A binder for the bacterial acyl carrier protein has to meet two kinds of chemistry at once. The site addressed here exposes hydrophobic helical side chains, which need shelter from water, next to acidic and basic residues, which are costly to bury without a polar partner. A nanobody of 119 residues was varied against this surface, with each round of substitutions made on the best design so far. All structures and outcomes came from computation, and none was measured by experiment.

The target sequence was: MTKTEFLEELKEAMHRDEDLNEDMLLDDIDEWDSLAFVSVMVLYKNLFTLKITAEDLKNCQKVSDLINLAKLD

The starting nanobody was: QLQLVESGGGLVQPGGSLRLSCEASGSIISGYIMAWYRQAPGKQRELVAWIFSPGLMDYADSVKGRFTISRDNAKNTVYLQMNSLRPEDTAIYYCAAFIVKGGKYYEHWGKGTPVTVSS

Backbone model:
């Protein structure tokens, strides 16, 4: 899975209409709420068989941090 | 501020059952991700289960099929039903509440309730 493909999966998991880019701060993304948080944890499990922790995810500040947790090609 | 108080821990034999309760006060738990963590002596704290809603929850592989997390928002309470207990389940069990607002992560922790599984 490429970075571009993963960003599209993230956007969809967050129920966001606008594109994501790696430089965006999560604090600036209105769709980043508790539902998005848990949906993204499930996304890593579904896409990569990864059980990321809430601790891993809470430490993310930017979209690039979410990319770095993924197993991308 | 949200405050969490665990109860229901104790000594139980292998194969036994316990039900942990986490009573919240100071705020309602609606909208929070509720979780149970545990920490055994000399080990790092680990996730046991989390629940956002009845259809959105998960468990650590080590407890799946034996433990059940549930929430009762009307009672402001979260439960952990622990069945088929093993000595490896011995730990202090912590209730936690997480919420993401405005892109920011907030967390609250209880003081823990000890569980000992021993013959």

Residues were numbered sequentially along each chain, without an antibody numbering scheme. In the starting model, binder I33, W50, F52 and L56 covered the target helix bearing S34, L35, F37, V38 and M41. From CDR3, V100 and Y105 both leaned on target F37. Around them, binder D58 and D61 paired with target lysines, K104 with target D27, and E107 with target K58.

When D58P and G103L were introduced in the first round, the prediction was much looser binding. Binder D58 had formed salt bridges with target K45 and K51, while G103 had grazed target L26, D27 and W32. The variant could not be placed reliably on the target, so its contacts were unknown. Proline removed the charge and constrained the backbone, and leucine added bulk to CDR3; either could have been responsible.

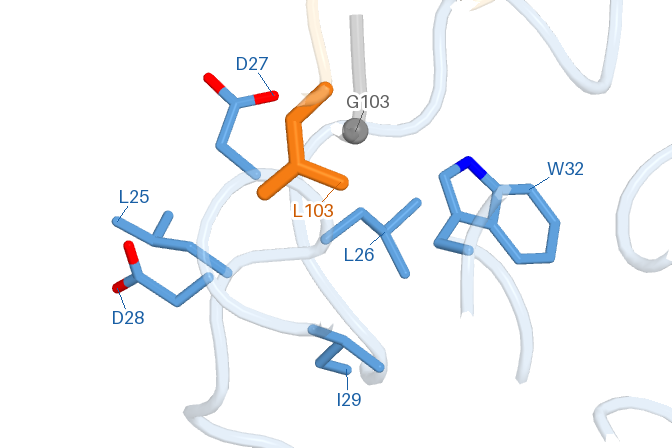
G103L is shown with the variant laid onto the earlier pose, the old residue in gray, the new in orange, and target residues including L26, D27 and W32 in blue. Each close-up shows one of several predicted models, with close polar atoms joined by dashes; only those that persist from model to model count as bonds in the text.

In the mutant carrying G31L, V100I and G103S, predicted binding was diminished. Binder L31, like the glycine, only brushed target S34. I100 kept its hold on target D33, S34 and F37 but lost W32, while S103 gained hydrogen bonds to target D27. Elsewhere, binder I33 left target F37 and binder Y37 lost its hydrogen bond to target E55, suggesting that the new polar contacts did not repay a disturbed fit.

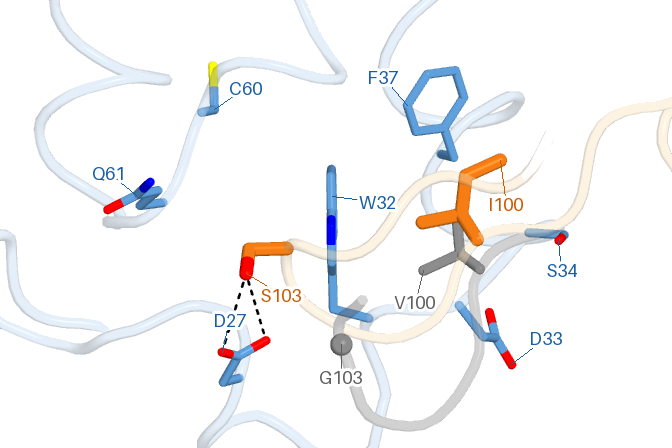
V100I and G103S are shown beside target D27, W32, D33, S34 and F37.

Relative to the starting design, W50M and G102H made the nanobody a poorer predicted binder. The broad indole of binder W50 had covered target V38 and M41, whereas methionine reached only M41. H102 gained contact with target D30 and a backbone hydrogen bond to target W32, but the bond from binder Y37 to target E55 again disappeared. Thinner coverage of the helix may have outweighed the gains in the loop.

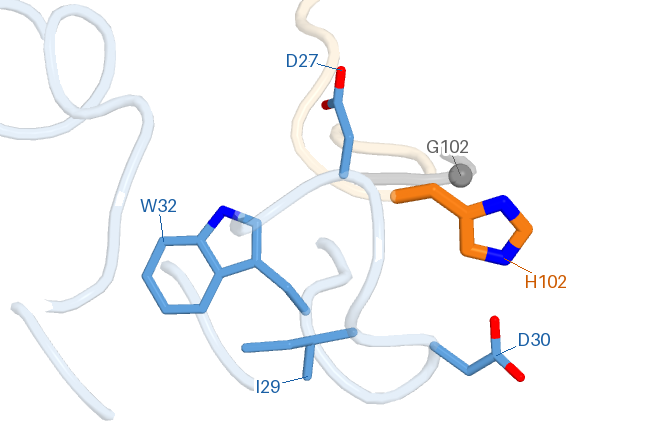
G102H is shown with target D27, I29, D30 and W32.

The next round evaluated W50V with Y59W, and the result was a far looser binder in the model. Valine at binder position 50 made no lasting target contact, and W59 lost the backbone hydrogen bond that Y59 had made to target K51. Both smaller replacements for W50 had thus surrendered helical packing, which suggested a need for a large hydrophobic face, although neither was tested alone.

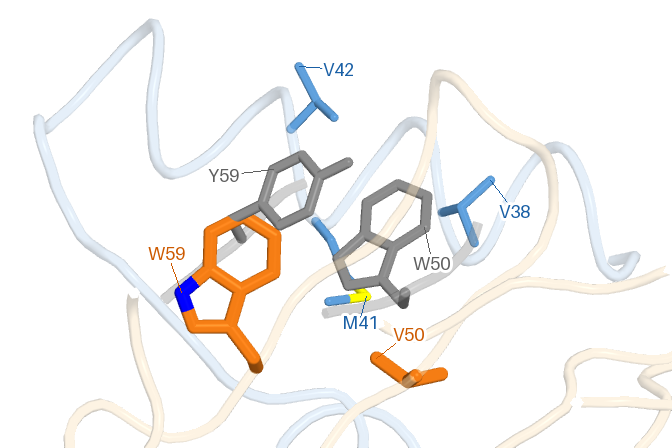
W50V and Y59W are shown with target V38, M41 and V42.

The binder was then altered by Y59E, Y105W and E107D, and its predicted grip loosened. E59 retained the backbone hydrogen bond to target K51, W105 still lay against target F37 and K58, and D107 still paired with that lysine. The contacts did not explain the decline.

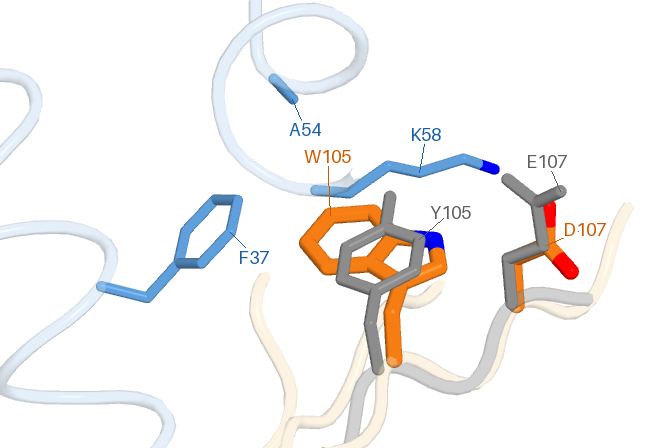
Y105W and E107D are shown near target F37, A54 and K58.

With L56M and V100N, the computed affinity fell sharply. Binder L56 had rested on target V38, and V100 had nestled among target W32, D33, S34 and F37. No dependable arrangement emerged for the variant. Asparagine plausibly suited this partly aromatic niche poorly, since an amide is costly to withdraw from water, but the methionine may also have contributed.

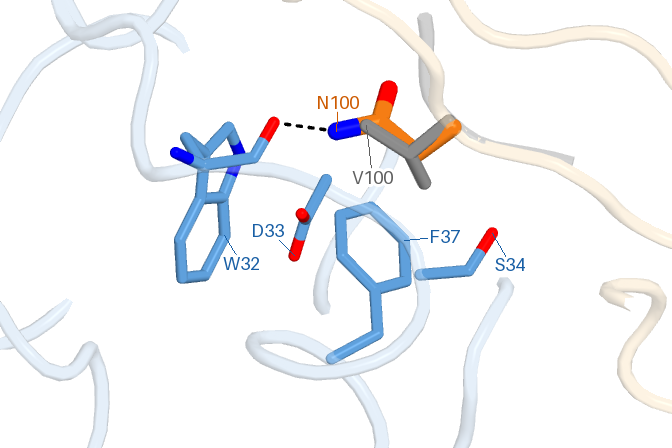
V100N is shown among target W32, D33, S34 and F37.

Introducing L56N and Y59F gave looser predicted binding. Binder N56 still touched target V38, and F59 kept the backbone hydrogen bond to target K51. As the partners were unchanged, any explanation was tentative, although a polar amide would be a less natural neighbour for valine than leucine had been.

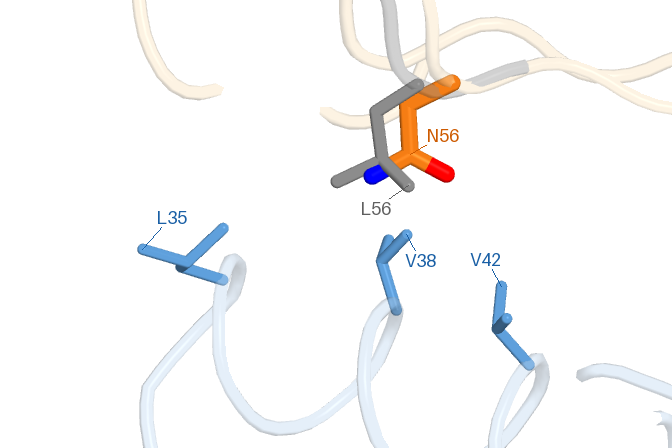
L56N is shown beside target L35, V38 and V42.

In the mutant combining L56V and K104A, modelled binding was weakened. Binder V56 remained against target V38, but A104 could not keep the salt bridge to target D27, and binder I33 lost its packing against target S34. The missing charge pair was a plausible cause, though it could not be separated from the shorter reach of valine.

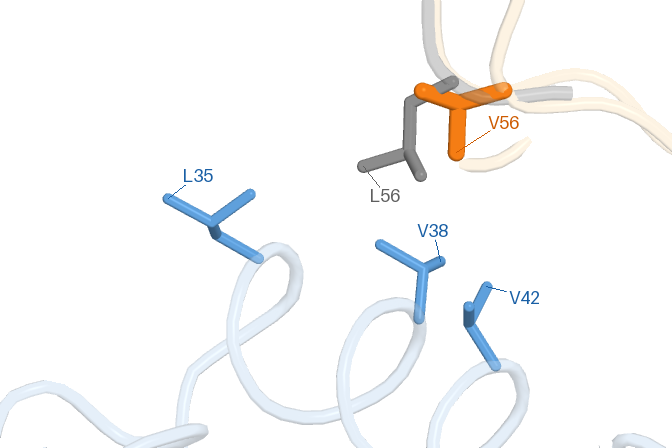
L56V is shown beside target L35, V38 and V42.

Compared with the starting design, still the best so far, I99D, G102A and Y105R produced a much poorer predicted binder. Binder I99 and G102 had only skimmed target S34 and D27, respectively, whereas Y105 had lain against target F37 and K58. The variant had no reliable placement. Arginine may have been unwelcome beside the target lysine, or the other substitutions may have reshaped CDR3.

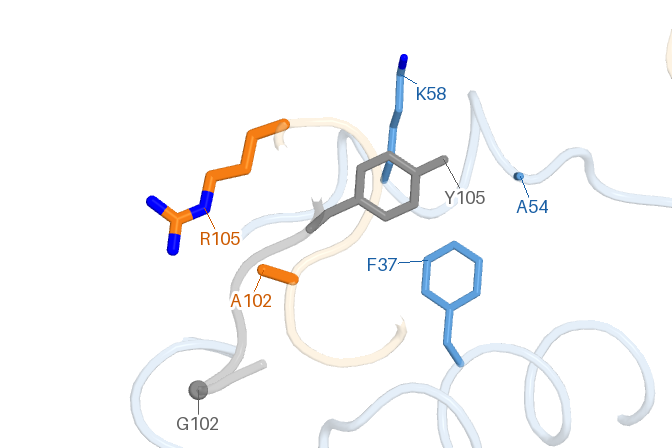
Y105R and G102A are shown with the variant laid onto the earlier pose, alongside target F37, A54 and K58.

When M57L and I99L were evaluated, the resulting nanobody was predicted to bind more tightly than the starting design. Binder position 57 had no persistent target contact before or after, and L99 brushed target S34 just as isoleucine had. Direct contacts therefore did not account for the gain, which may have arisen from the way the loops were supported. Both substitutions were carried forward.

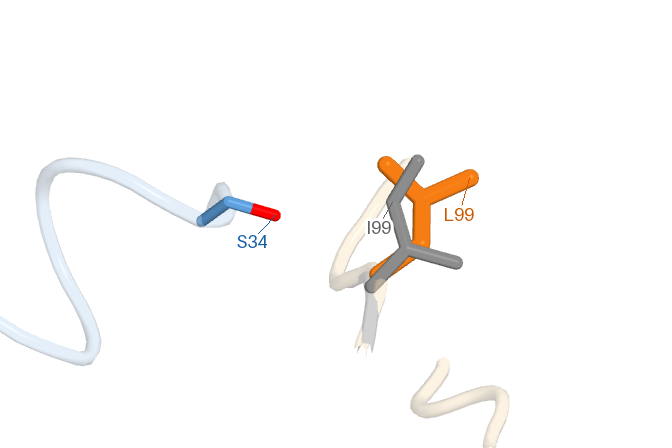
I99L is shown near target S34.

This new design was altered by G102E and G103Y, and its modelled grip slackened. Binder E102 found no stable partner, perhaps because it brought negative charge toward an acidic surface. Y103 went beyond the light contacts of glycine, resting on target D27 and hydrogen bonding to target D30. Despite some added packing elsewhere, binder G31 lost its backbone hydrogen bond to target S34, I33 left target F37, and V100 left target W32. Gains at the rim appeared to come at the expense of the centre.

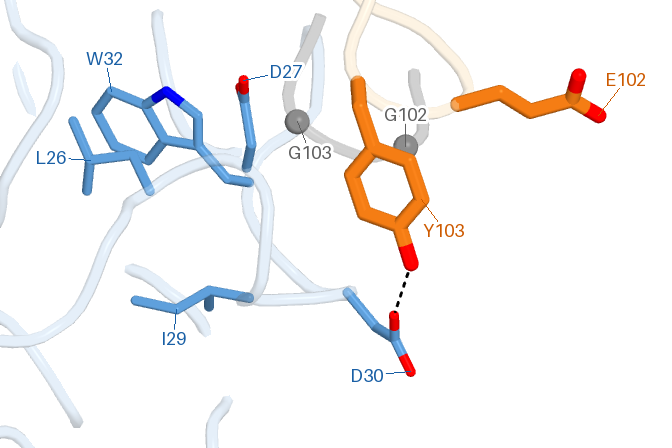
G103Y and G102E are shown with target L26, D27, D30 and W32.

The binder was next modified through S30I, F98L and G102R, and its predicted affinity rose. Where binder G102 had merely grazed the target, R102 lay against target D30, formed a salt bridge with it, and made a main-chain hydrogen bond with target W32. L98 packed against target F37, whereas F98 had only brushed target S34, and binder Y105 gained a hydrogen bond to target W32. Binder position 30 remained without a stable contact. Charge pairing and fuller coverage of F37 were both plausible contributors, and all three substitutions were carried forward.

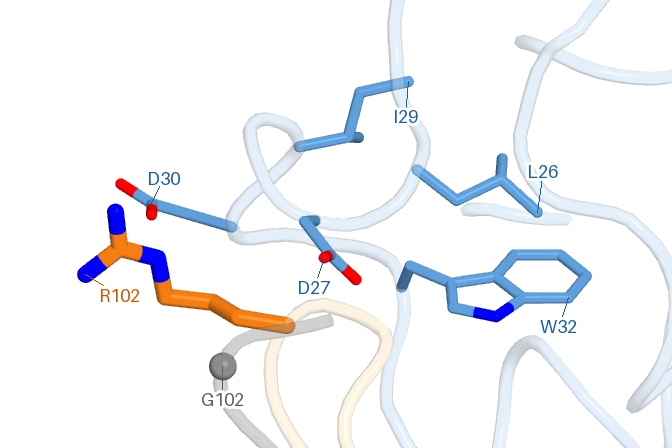
G102R is shown with target D27, I29, D30 and W32.

When Y59W, R102K and G103D were introduced into that design, much looser binding was predicted. Binder W59 kept its backbone hydrogen bond to target K51. K102 preserved the salt bridge to target D30 and also touched target D27 and D28, but neither it nor D103 retained the main-chain bonding to target W32. D103 sat against target D27, acid beside acid, and binder W50 lost contact with target V42. A positive charge at 102 was apparently insufficient to protect the fit.

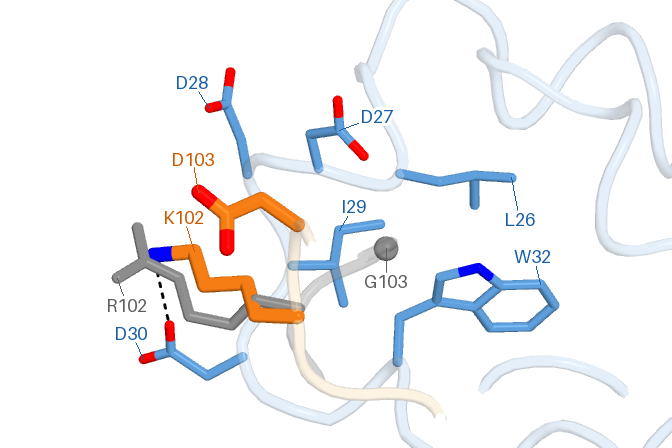
R102K and G103D are shown with target D27, D28, D30 and W32.

In the mutant bearing L98R, V100I and R102G, computed binding was reduced. Binder R98 traded packing on target F37 for contact with target A54 and a salt bridge to target E55, while I100 kept the contacts of valine. Returning position 102 to glycine removed its interactions with target D30 and W32, and binder Y105 also lost its hydrogen bond to W32. The new charge pair seemingly failed to cover these losses.

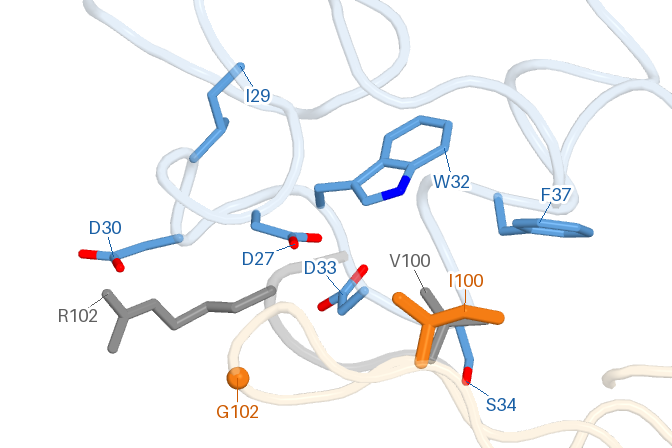
V100I and R102G are shown with target D30, W32, S34 and F37.

Relative to the best design so far, Y59V, R102Y and Y105N made a far poorer binder in the prediction. Binder V59 kept the backbone bond to target K51. Y102 still touched target D30, but without the salt bridge or the main-chain bond to target W32. N105 stayed against target K58 and bonded to its backbone, yet gave up target F37 and W32, probably because it lacked the ring and reach of tyrosine.

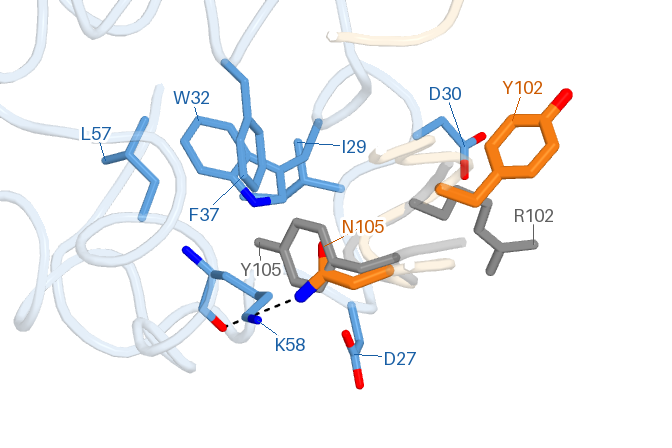
R102Y and Y105N are shown with target D30, W32, F37 and K58.

Another round evaluated L99F, G103P and Y105H, giving a binder expected to hold the target far more loosely. Binder F99 still only brushed target S34. P103, conformationally restricted and lacking an amide hydrogen, lost the main-chain bond to target W32, while H105 kept target K58 but lost F37 and W32. New contacts appeared, including a salt bridge from binder R45 to target E55, but binder I33, W50 and V100 each shed some central packing. The spread of these changes suggested that the interface had shifted.

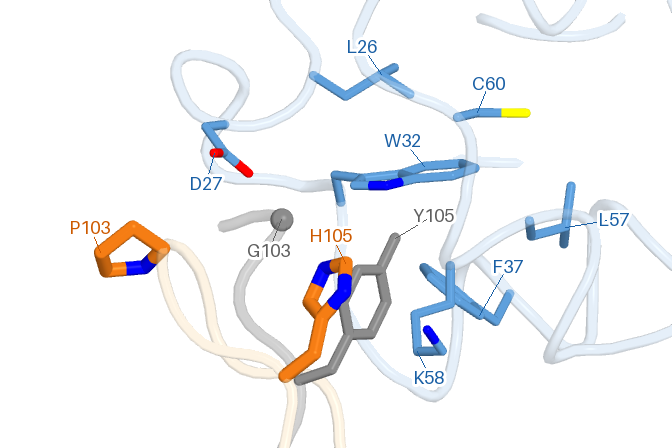
Y105H and G103P are shown with target D27, W32, F37 and K58.

The binder was altered by I28T, I30S and L57T, and its predicted grip stayed about as it was. None of these binder positions engaged the target consistently before or after, so their tolerance of small polar residues was understandable. The result also hinted that I30 and L57 had not been essential to the earlier gains. These substitutions were not retained.

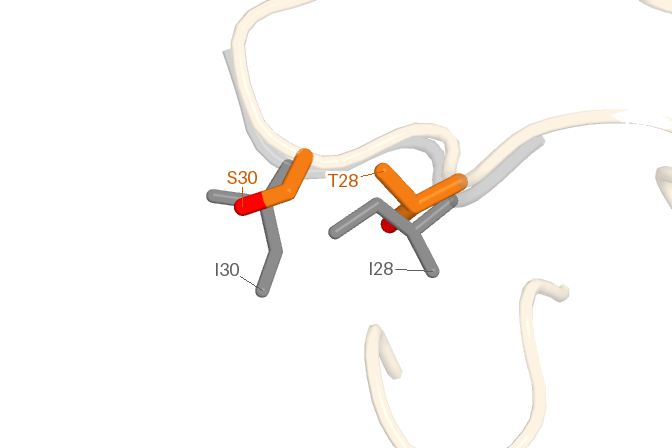
I28T and I30S are shown, with no target residue close enough to be drawn.

The best design overall was that of the twelfth round, which carried S30I, M57L, F98L, I99L and G102R. Its interface was modelled with confidence, and it was predicted to bind far better than the starting nanobody.

Its sequence was: QLQLVESGGGLVQPGGSLRLSCEASGSIIIGYIMAWYRQAPGKQRELVAWIFSPGLLDYADSVKGRFTISRDNAKNTVYLQMNSLRPEDTAIYYCAALLVKRGKYYEHWGKGTPVTVSS

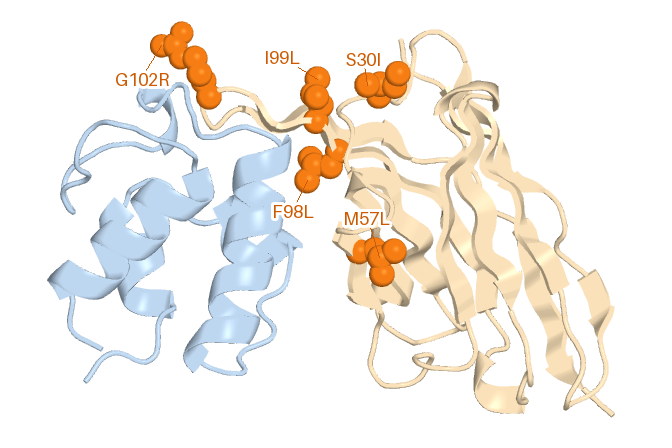
The whole final complex is shown with the target in pale blue, the binder in pale orange, and the side chains that differ from the start as orange spheres.

Because substitutions were always made in groups, preferences at single positions remained inferences. The predictions favored broad hydrophobic coverage of the target helix around F37, V38 and M41, supplied by binder I33, a large aromatic at 50, F52, and leucine at 56. In CDR3 they favored aliphatic L98 and V100 together with tyrosine at 105, whose ring covered target F37 while the residue also bonded to target W32. Leucine at 99 accompanied a gain without an evident contact to explain it.

At the edges, the favored binder offered complementary charges: arginine at 102 for target D30, aspartates at 58 and 61 for the target's K45 and K51 patch, and glutamate at 107 for target K58. Glycine at binder position 103 permitted main-chain pairing with target W32, and every variant that replaced it fared worse. The predictions also argued against shrinking binder W50, replacing Y105, putting polar side chains at 56 or 100, placing acids at 102 or 103, and buying peripheral contacts at the cost of central packing.